Researcher: How does an antibody grip a site where greasy strand residues lie among charged side chains, beside a helix bearing serines and a tryptophan? The target is an ABC-type transport auxiliary lipoprotein component domain-containing protein from Acetobacteraceae.

Its sequence is: MNRRLLLTLPLLAGGCSLLPSRPYLETRRYALEPRRPASAPRARAPRGAILLRTLRAGPGMEVRGLRLVRPDGTLDVAFYDEWLAPPADLVESALREWLIASGVFTAVAAPGSRLSTPFVLEAEMVALQAEPGQARAVMTALLLSSAGDLLADPRVLAQRRLEAVVPLPPEATPAAQAAGMQAALGKLFVELESWLVSSVPQIRRR

The starting antibody Fv is: VH: QITLKESGPTLVKPTQTLTLTCTFSGFPKWKRGDLTSWIRQPPGKALEWLALILGTGNKSNNPSLKSRLTVTKDTSKNQVVLTMTNMDPVDTATYYCARSGFSMEGTYWGQGTLVTVSS VL: DIQMTQSPSSLSTSVGDRVTITCRASQGILNALAWYQQKPGKAPKLLIYEASKLQSGVASRFSGSGSGTDFTFTISSLQPEDVATYFCQQYQILPWTFGQGTKLEIK

This is the structural model for those sequences.
Amino acid sequence: MNRRLLLTLPLLAGGCSLLPSRPYLETRRYALEPRRPASAPRARAPRGAILLRTLRAGPGMEVRGLRLVRPDGTLDVAFYDEWLAPPADLVESALREWLIASGVFTAVAAPGSRLSTPFVLEAEMVALQAEPGQARAVMTALLLSSAGDLLADPRVLAQRRLEAVVPLPPEATPAAQAAGMQAALGKLFVELESWLVSSVPQIRRR
Amino acid sequence: QITLKESGPTLVKPTQTLTLTCTFSGFPKWKRGDLTSWIRQPPGKALEWLALILGTGNKSNNPSLKSRLTVTKDTSKNQVVLTMTNMDPVDTATYYCARSGFSMEGTYWGQGTLVTVSS
Amino acid sequence: DIQMTQSPSSLSTSVGDRVTITCRASQGILNALAWYQQKPGKAPKLLIYEASKLQSGVASRFSGSGSGTDFTFTISSLQPEDVATYFCQQYQILPWTFGQGTKLEIK
Repeated sequence: MNRRLLLTLPLLAGGCSLLPSRPYLETRRYALEPRRPASAPRARAPRGAILLRTLRAGPGMEVRGLRLVRPDGTLDVAFYDEWLAPPADLVESALREWLIASGVFTAVAAPGSRLSTPFVLEAEMVALQAEPGQARAVMTALLLSSAGDLLADPRVLAQRRLEAVVPLPPEATPAAQAAGMQAALGKLFVELESWLVSSVPQIRRR
Repeated sequence: QITLKESGPTLVKPTQTLTLTCTFSGFPKWKRGDLTSWIRQPPGKALEWLALILGTGNKSNNPSLKSRLTVTKDTSKNQVVLTMTNMDPVDTATYYCARSGFSMEGTYWGQGTLVTVSS
Repeated sequence: DIQMTQSPSSLSTSVGDRVTITCRASQGILNALAWYQQKPGKAPKLLIYEASKLQSGVASRFSGSGSGTDFTFTISSLQPEDVATYFCQQYQILPWTFGQGTKLEIK
């Protein structure tokens, strides 16, 4: 397509040295923002506040390039198609908004908040990738409660590995892969919300 | 090869404190989602979960035994320790440790040790 | 606490038969259910997790199904080496709880 000759090495006769141009390929950047369906009911009896700690990136999840698992099992990380930000940051932001929209908790606090939170959610994004025929999202989650003593470690209430897949067409474009991964993450958030509802006690010290 | 082994006394008198050690080998380094559980089985009865501890140090005890149980870990020795106070004859059971991740996939159990509580 | 009710408590059947064991939770546990096999004098062995997922290295004749409160474990064609006690475990909410077990014997 279009080529641009970038000559950054000036000559005494001027900057028109005849170095070959390289094709410029624009990096496409994708949002990752699965939204809770407006039709989904909001919780009527919220639990207490929850601290959502910084979402951890699992191994290889710190890169922004879209991840593709090839049929032979090897992993490809796209060079020209990437998430708008590191995927764990996008997932954390999306999860925070999802939990707020769900009404399961009275508040969803961020790290460094002075808000008292009887519950803590720790999570790790393990996989977010396209595979042959599907997109897959995998997350681990740990639900903790306050011990009541600020010097004691929080008590474990529940832990879960969550996984969701959605179908992809053969030869999906990078845009279709990104949309599929976002849909898989949204499906995973539905399961995560259900898991939290089942695992978190109702408010007892409001 | 992955192994878990429970060790400690096999006979304990009522009111004494039981200390059991789970030693594991062949496992990868502790990850934050790795957990070790203690479970017991009285003769002819159902399994009962006692406590767990994560690689992070977070823990939980069965509420029915909460004040009697302490679980700790020593990563340098590849050990998890259960302490149970005020033993009673009803606490006679085979005690197991088990190690798993965030899913139950790949859960490994030790061979178990029978602990008898009698005078 | 979530009570797990398992049935039958014992079962005697023939090699090649289909075996079915059920487990009921006193409240919803989604799919957070595991099935174990325990042979006399041995530690429990994980067969099924997440209600229906087969543990690596476990024979395909073992299967599980269900969600919510009602769960089923099946051996499609009983083999002599399957003589053992089988039990379910919920891991949705601590404390984790187990079924009482089903002792499986061959006629």

Modeller: Every structure and binding effect here is computed, not measured. Numbering runs sequentially along each chain, without an antibody numbering scheme. Each variant is built on the best design so far and compared with it.

Researcher: How would heavy-chain L54T, N58H and S103F change engagement with the target?

Modeller: They weaken predicted engagement. In CDR-H2, threonine gives up leucine's packing against target L142 and V156, while histidine trades a hydrogen bond to the target P154 backbone for one to E122. The CDR-H3 phenylalanine still meets target R161. Lost hydrophobic contact may matter, but no mutation is isolated.

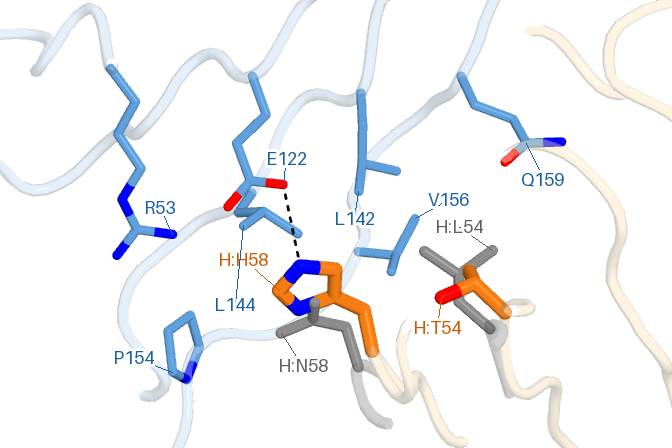
Heavy-chain N58H and L54T near target E122, L142, L144 and V156, with old side chains gray, new ones orange and target residues blue. Here and below, any dashes link polar atoms that lie close in one sampled model; the text follows the consensus of the predictions, so the two can differ.

Researcher: Do heavy-chain S60N and light-chain L30V make the binder less effective?

Modeller: No, it is predicted to be more effective, and both carry forward. Asparagine keeps serine's hydrogen bond to the target V156 backbone, while the CDR-L1 valine largely withdraws from target S194 and W195. Neither obviously explains the gain. Elsewhere, heavy-chain R32 switches its salt bridge from target E122 to E124 and bonds to T140, which may help.

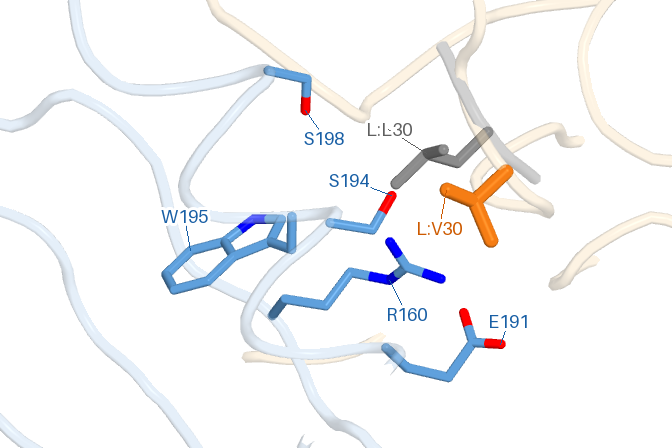
Light-chain L30V near target E191, S194 and W195.

Researcher: If the binder carried heavy-chain R32T with light-chain Q92W and I93L, would binding get stronger?

Modeller: No, it is expected to weaken instead. The CDR-H1 threonine bonds to target R56 but loses arginine's links to E122, E124 and T140. In CDR-L3, tryptophan replaces hydrogen bonds to target R160 and S198 with broader packing, and leucine lies against S198 and S199. The added packing may not repay the lost polar contacts.

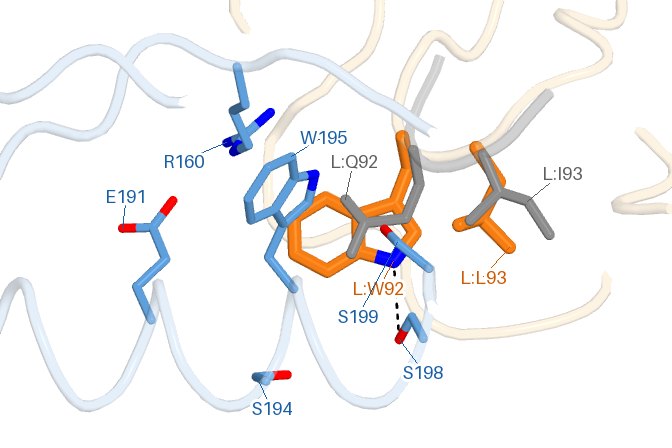
Light-chain Q92W and I93L near target R160, W195, S198 and S199.

Researcher: Evaluate heavy-chain R32H: better binder, worse binder, or equivalent?

Modeller: A worse binder, as modelled. Histidine touches target R56 and bonds to E122, but loses the E124 salt bridge and T140 hydrogen bond. Shorter and mostly neutral, it probably cannot span this patch as arginine does.

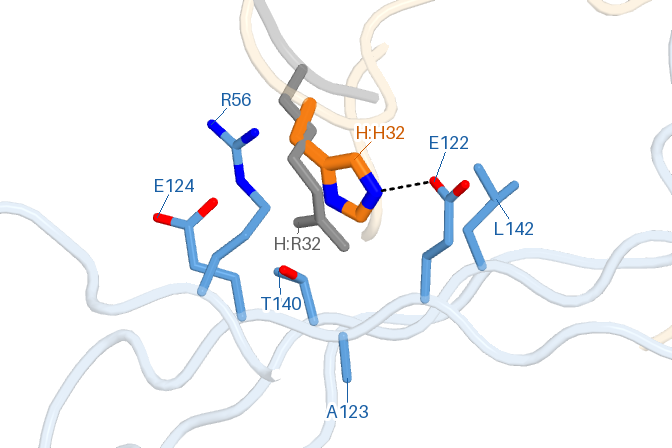
Heavy-chain R32H near target R56, E122, E124 and T140.

Researcher: What would light-chain G28L and E50W do to engagement?

Modeller: They greatly weaken predicted engagement. Beforehand, the CDR-L1 glycine only grazes target S198, and the CDR-L2 glutamate only grazes R161. Afterwards, the antibody cannot be placed reliably. Added bulk might disturb the loops, but there are no trustworthy new contacts to show it.

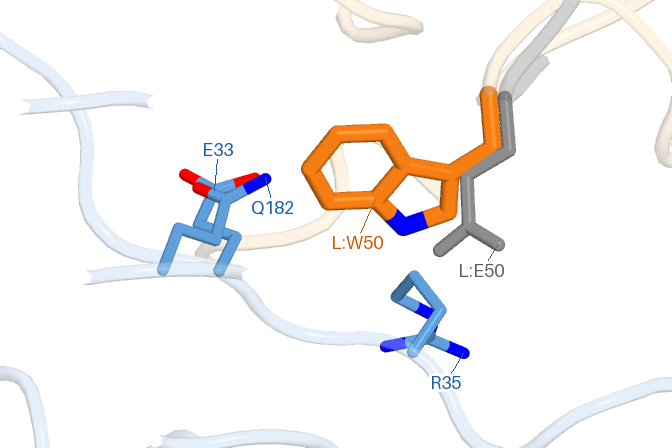
Light-chain E50W near target E33, R35 and Q182, with the old binder laid onto the new pose.

Researcher: Do heavy-chain L52W, N58Y and F102L render the binder less effective?

Modeller: Yes, far less effective in the prediction, with no dependable binding arrangement. The original leucine touches target V156, and the asparagine meets L144 and P154. The CDR-H3 phenylalanine covers target T140, A141 and Q159 through R161. Enlarging CDR-H2 residues while shrinking this one may spoil the fit across the strands.

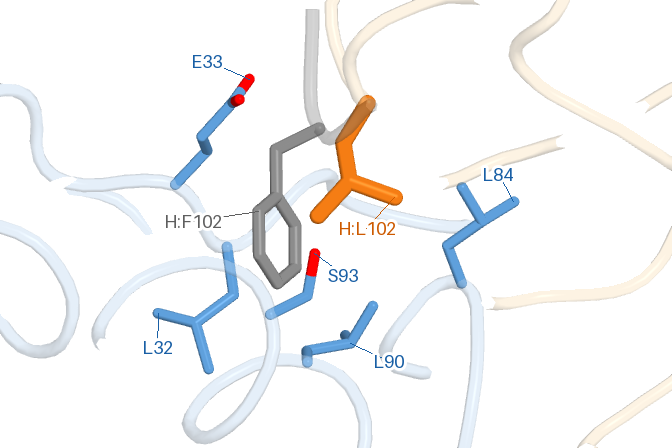
Heavy-chain F102L near target L32, L84 and L90, with the old binder laid onto the new pose.

Researcher: With heavy-chain L54M and S103T, would binding get stronger?

Modeller: No, computed binding weakens. Methionine still meets target L142 and V156, and threonine still meets R161, so local contacts do not explain it. Elsewhere, heavy-chain R32 moves from target E124 and T140 back to E122, though that alone need not be costly.

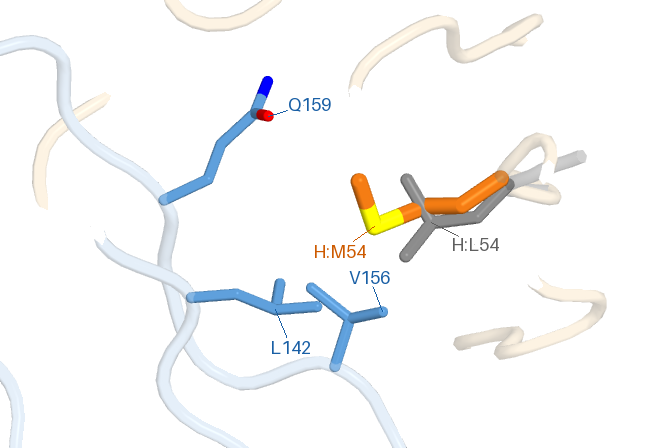
Heavy-chain L54M near target L142, V156 and Q159.

Researcher: Is the heavy-chain L54W variant better, worse or equivalent?

Modeller: It is predicted to be a far worse binder, and its placement is uncertain. Leucine fits against hydrophobic target L142 and V156. Tryptophan is also hydrophobic but much larger, so I infer that room here is limited.

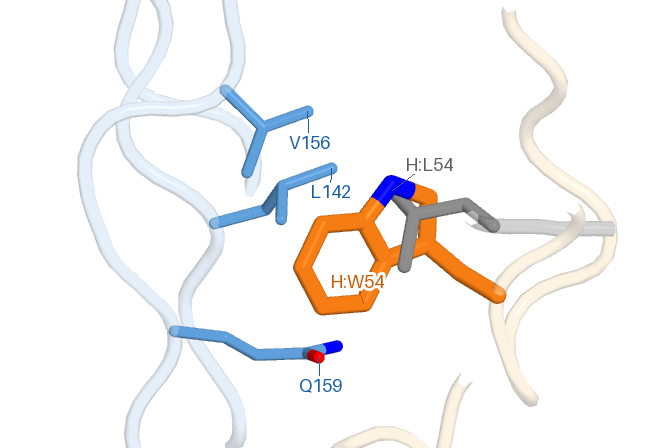
Heavy-chain L54W near target L142, V156 and Q159.

Researcher: How would light-chain I93F change engagement?

Modeller: It sharply weakens modelled engagement. Isoleucine rests against target S199, whereas phenylalanine meets S198. Meanwhile, heavy-chain F102 loses its packing with target R160 and R161 and its backbone hydrogen bond to R161. A ring beside the helix may shift the antibody enough to loosen CDR-H3.

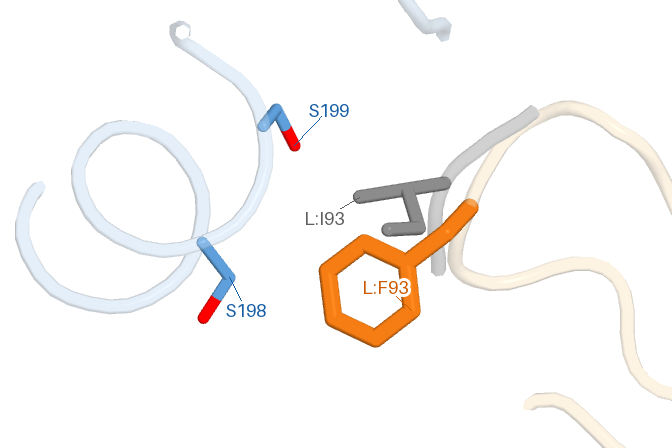
Light-chain I93F near target S198 and S199.

Researcher: Does heavy-chain L52T make the binder less effective?

Modeller: No, it is predicted to be about equally effective, and the mutation is not kept. Threonine loses leucine's contact with target V156 and finds no lasting replacement. That contact seems dispensable, perhaps because other binder residues also cover V156.

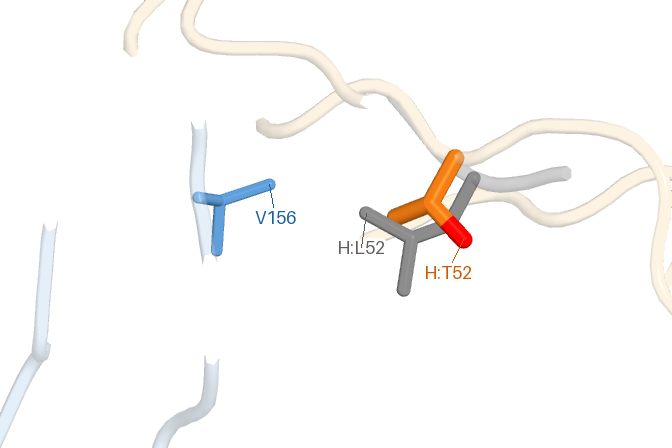
Heavy-chain L52T near target V156.

Researcher: If the binder carried light-chain V30L, would binding get stronger?

Modeller: Yes, predicted binding strengthens, making this the best design so far. Valine only brushes target E191 and S194, while the restored leucine settles against S194, W195 and S198. Its extra carbon apparently supplies the reach to the helix. This suggests the earlier paired gain came from heavy-chain S60N.

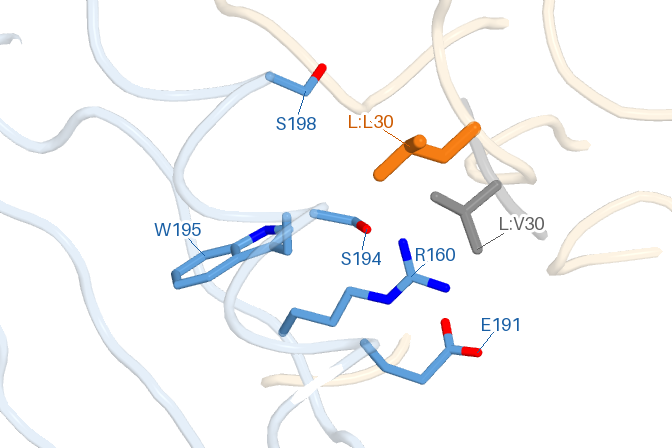
Light-chain V30L near target S194, W195 and S198.

Researcher: Evaluate heavy-chain G33N and F102L with light-chain I93R: better, worse or equivalent?

Modeller: A far worse binder, by prediction. Asparagine bonds to target T140 in place of glycine's backbone bond to Q159. Leucine keeps target T140 and Q159 but loses phenylalanine's contacts with A141, R160 and R161. Arginine, like the isoleucine it replaces, only skims the helix. Losing the ring is a plausible cause, though the mutations are not separated.

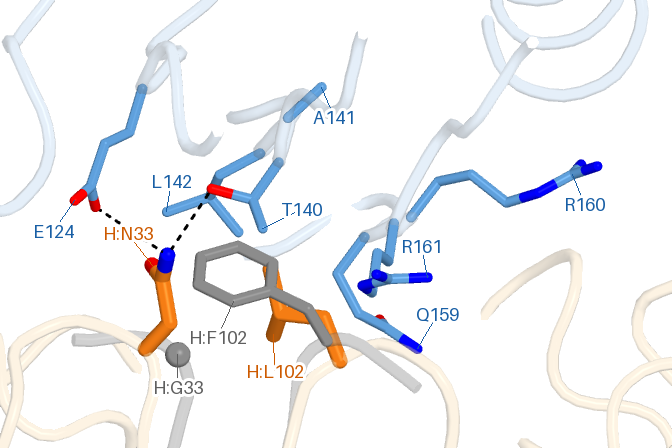
Heavy-chain F102L and G33N near target T140, A141, Q159, R160 and R161.

Researcher: How would heavy-chain R32F affect engagement?

Modeller: It weakens computed engagement. The ring spreads over target R56, E122, A123, E124, T140 and L142, and removes a positive charge beside R56. However, arginine's salt bridge and hydrogen bonds disappear, as do backbone bonds from heavy-chain G33 and F102. In this background, broader packing apparently falls short of replacing them.

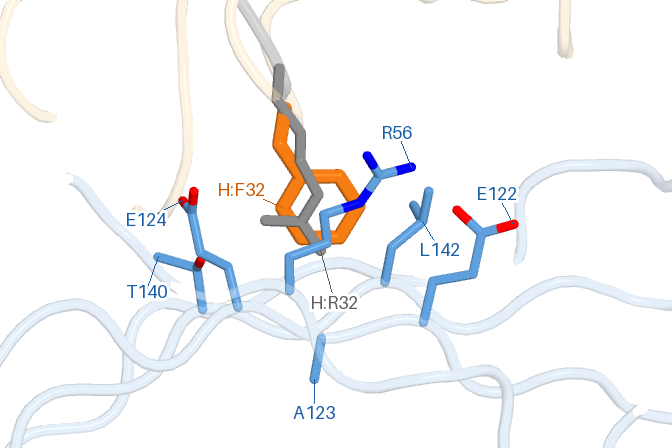
Heavy-chain R32F near target R56, E122, E124 and L142.

Researcher: Do heavy-chain R32F and N60S with light-chain Q55E render the binder less effective?

Modeller: No, it is predicted to be more effective, and all three carry forward. Phenylalanine covers the same patch as before. Serine keeps the bond to the target V156 backbone and lies against V156 instead of R155. Light-chain position 55, in CDR-L2, makes no lasting target contact either way.

Elsewhere, heavy-chain S103 gains hydrogen bonds to target R160 and the R161 backbone, and heavy-chain E105 meets R161. Since R32F alone loses ground, one or both companion mutations must matter, perhaps by letting CDR-H3 settle differently.

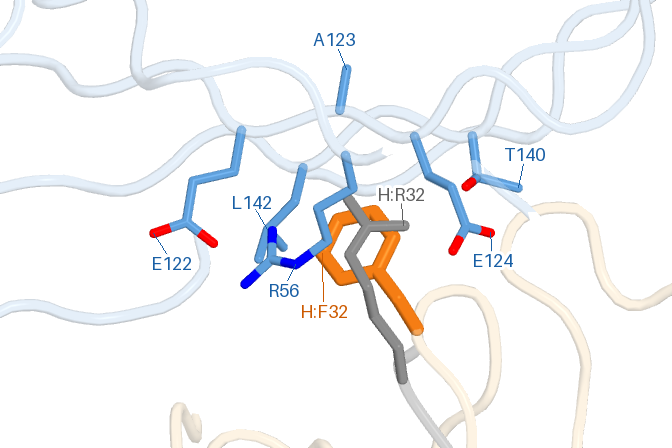
Heavy-chain R32F near target R56, A123, T140 and L142.

Researcher: Would binding get stronger with light-chain L94V?

Modeller: No, it is expected to stay about the same, so leucine remains. The shorter valine loses target V156, but still touches L157 and gains a backbone hydrogen bond to it. These changes may offset each other.

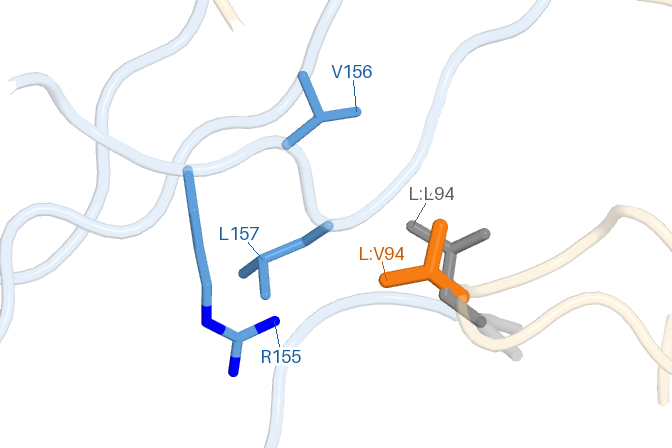
Light-chain L94V near target R155, V156 and L157.

Researcher: Do light-chain Q92H and L94W give a better, worse or equivalent binder?

Modeller: Roughly equivalent, as modelled, and neither is kept. Histidine stays with target S198 and S199, as glutamine does. Tryptophan exchanges leucine's packing against target V156 and L157 for a backbone bond to L157. This position appears tolerant of size, perhaps because that bond needs no particular side chain.

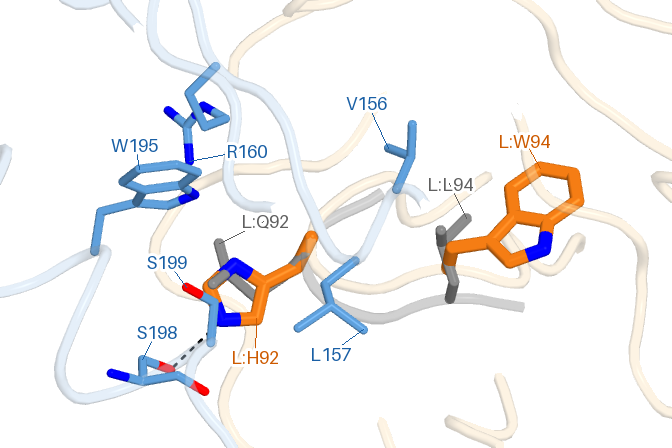
Light-chain Q92H and L94W near target V156, L157, S198 and S199.

Researcher: Which design is best overall?

Modeller: The one that differs from the start by heavy-chain R32F and light-chain Q55E, since heavy-chain S60 and light-chain L30 are both restored. It is predicted to bind far better than the start, with a confidently modelled interface.

Its sequence is: VH: QITLKESGPTLVKPTQTLTLTCTFSGFPKWKFGDLTSWIRQPPGKALEWLALILGTGNKSNNPSLKSRLTVTKDTSKNQVVLTMTNMDPVDTATYYCARSGFSMEGTYWGQGTLVTVSS VL: DIQMTQSPSSLSTSVGDRVTITCRASQGILNALAWYQQKPGKAPKLLIYEASKLESGVASRFSGSGSGTDFTFTISSLQPEDVATYFCQQYQILPWTFGQGTKLEIK

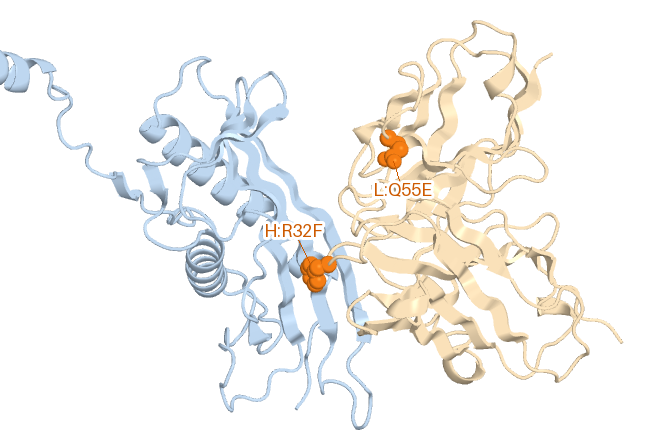
The whole final complex, with the target pale blue, the binder pale orange and side chains that differ from the start as orange spheres.

Researcher: What does this target want from a binder?

Modeller: The predictions favor well-sized hydrophobic side chains over the strands, supported by hydrogen bonds. Heavy-chain L54 covers target L142 and V156, while heavy-chain K59 and S60 bond to the V156 backbone. Aromatic heavy-chain F102 spans the strands around target T140 and Q159. Both variants with leucine there fare far worse, though each has other mutations. At heavy-chain position 32, arginine beats histidine or phenylalanine as single changes, and phenylalanine comes out ahead only alongside heavy-chain S60 and light-chain E55.

Along the helix, the predictions favor leucine's reach at light-chain position 30 and accept polar glutamine or histidine at 92. Target R160 finds polar partners in heavy-chain S103 and light-chain N31, and an opposite charge in light-chain E50. Heavy-chain position 52 and light-chain position 94 appear more forgiving. The clearest things to avoid are tryptophan at heavy-chain position 54, phenylalanine at light-chain position 93, and added bulk at light-chain positions 28 and 50 together.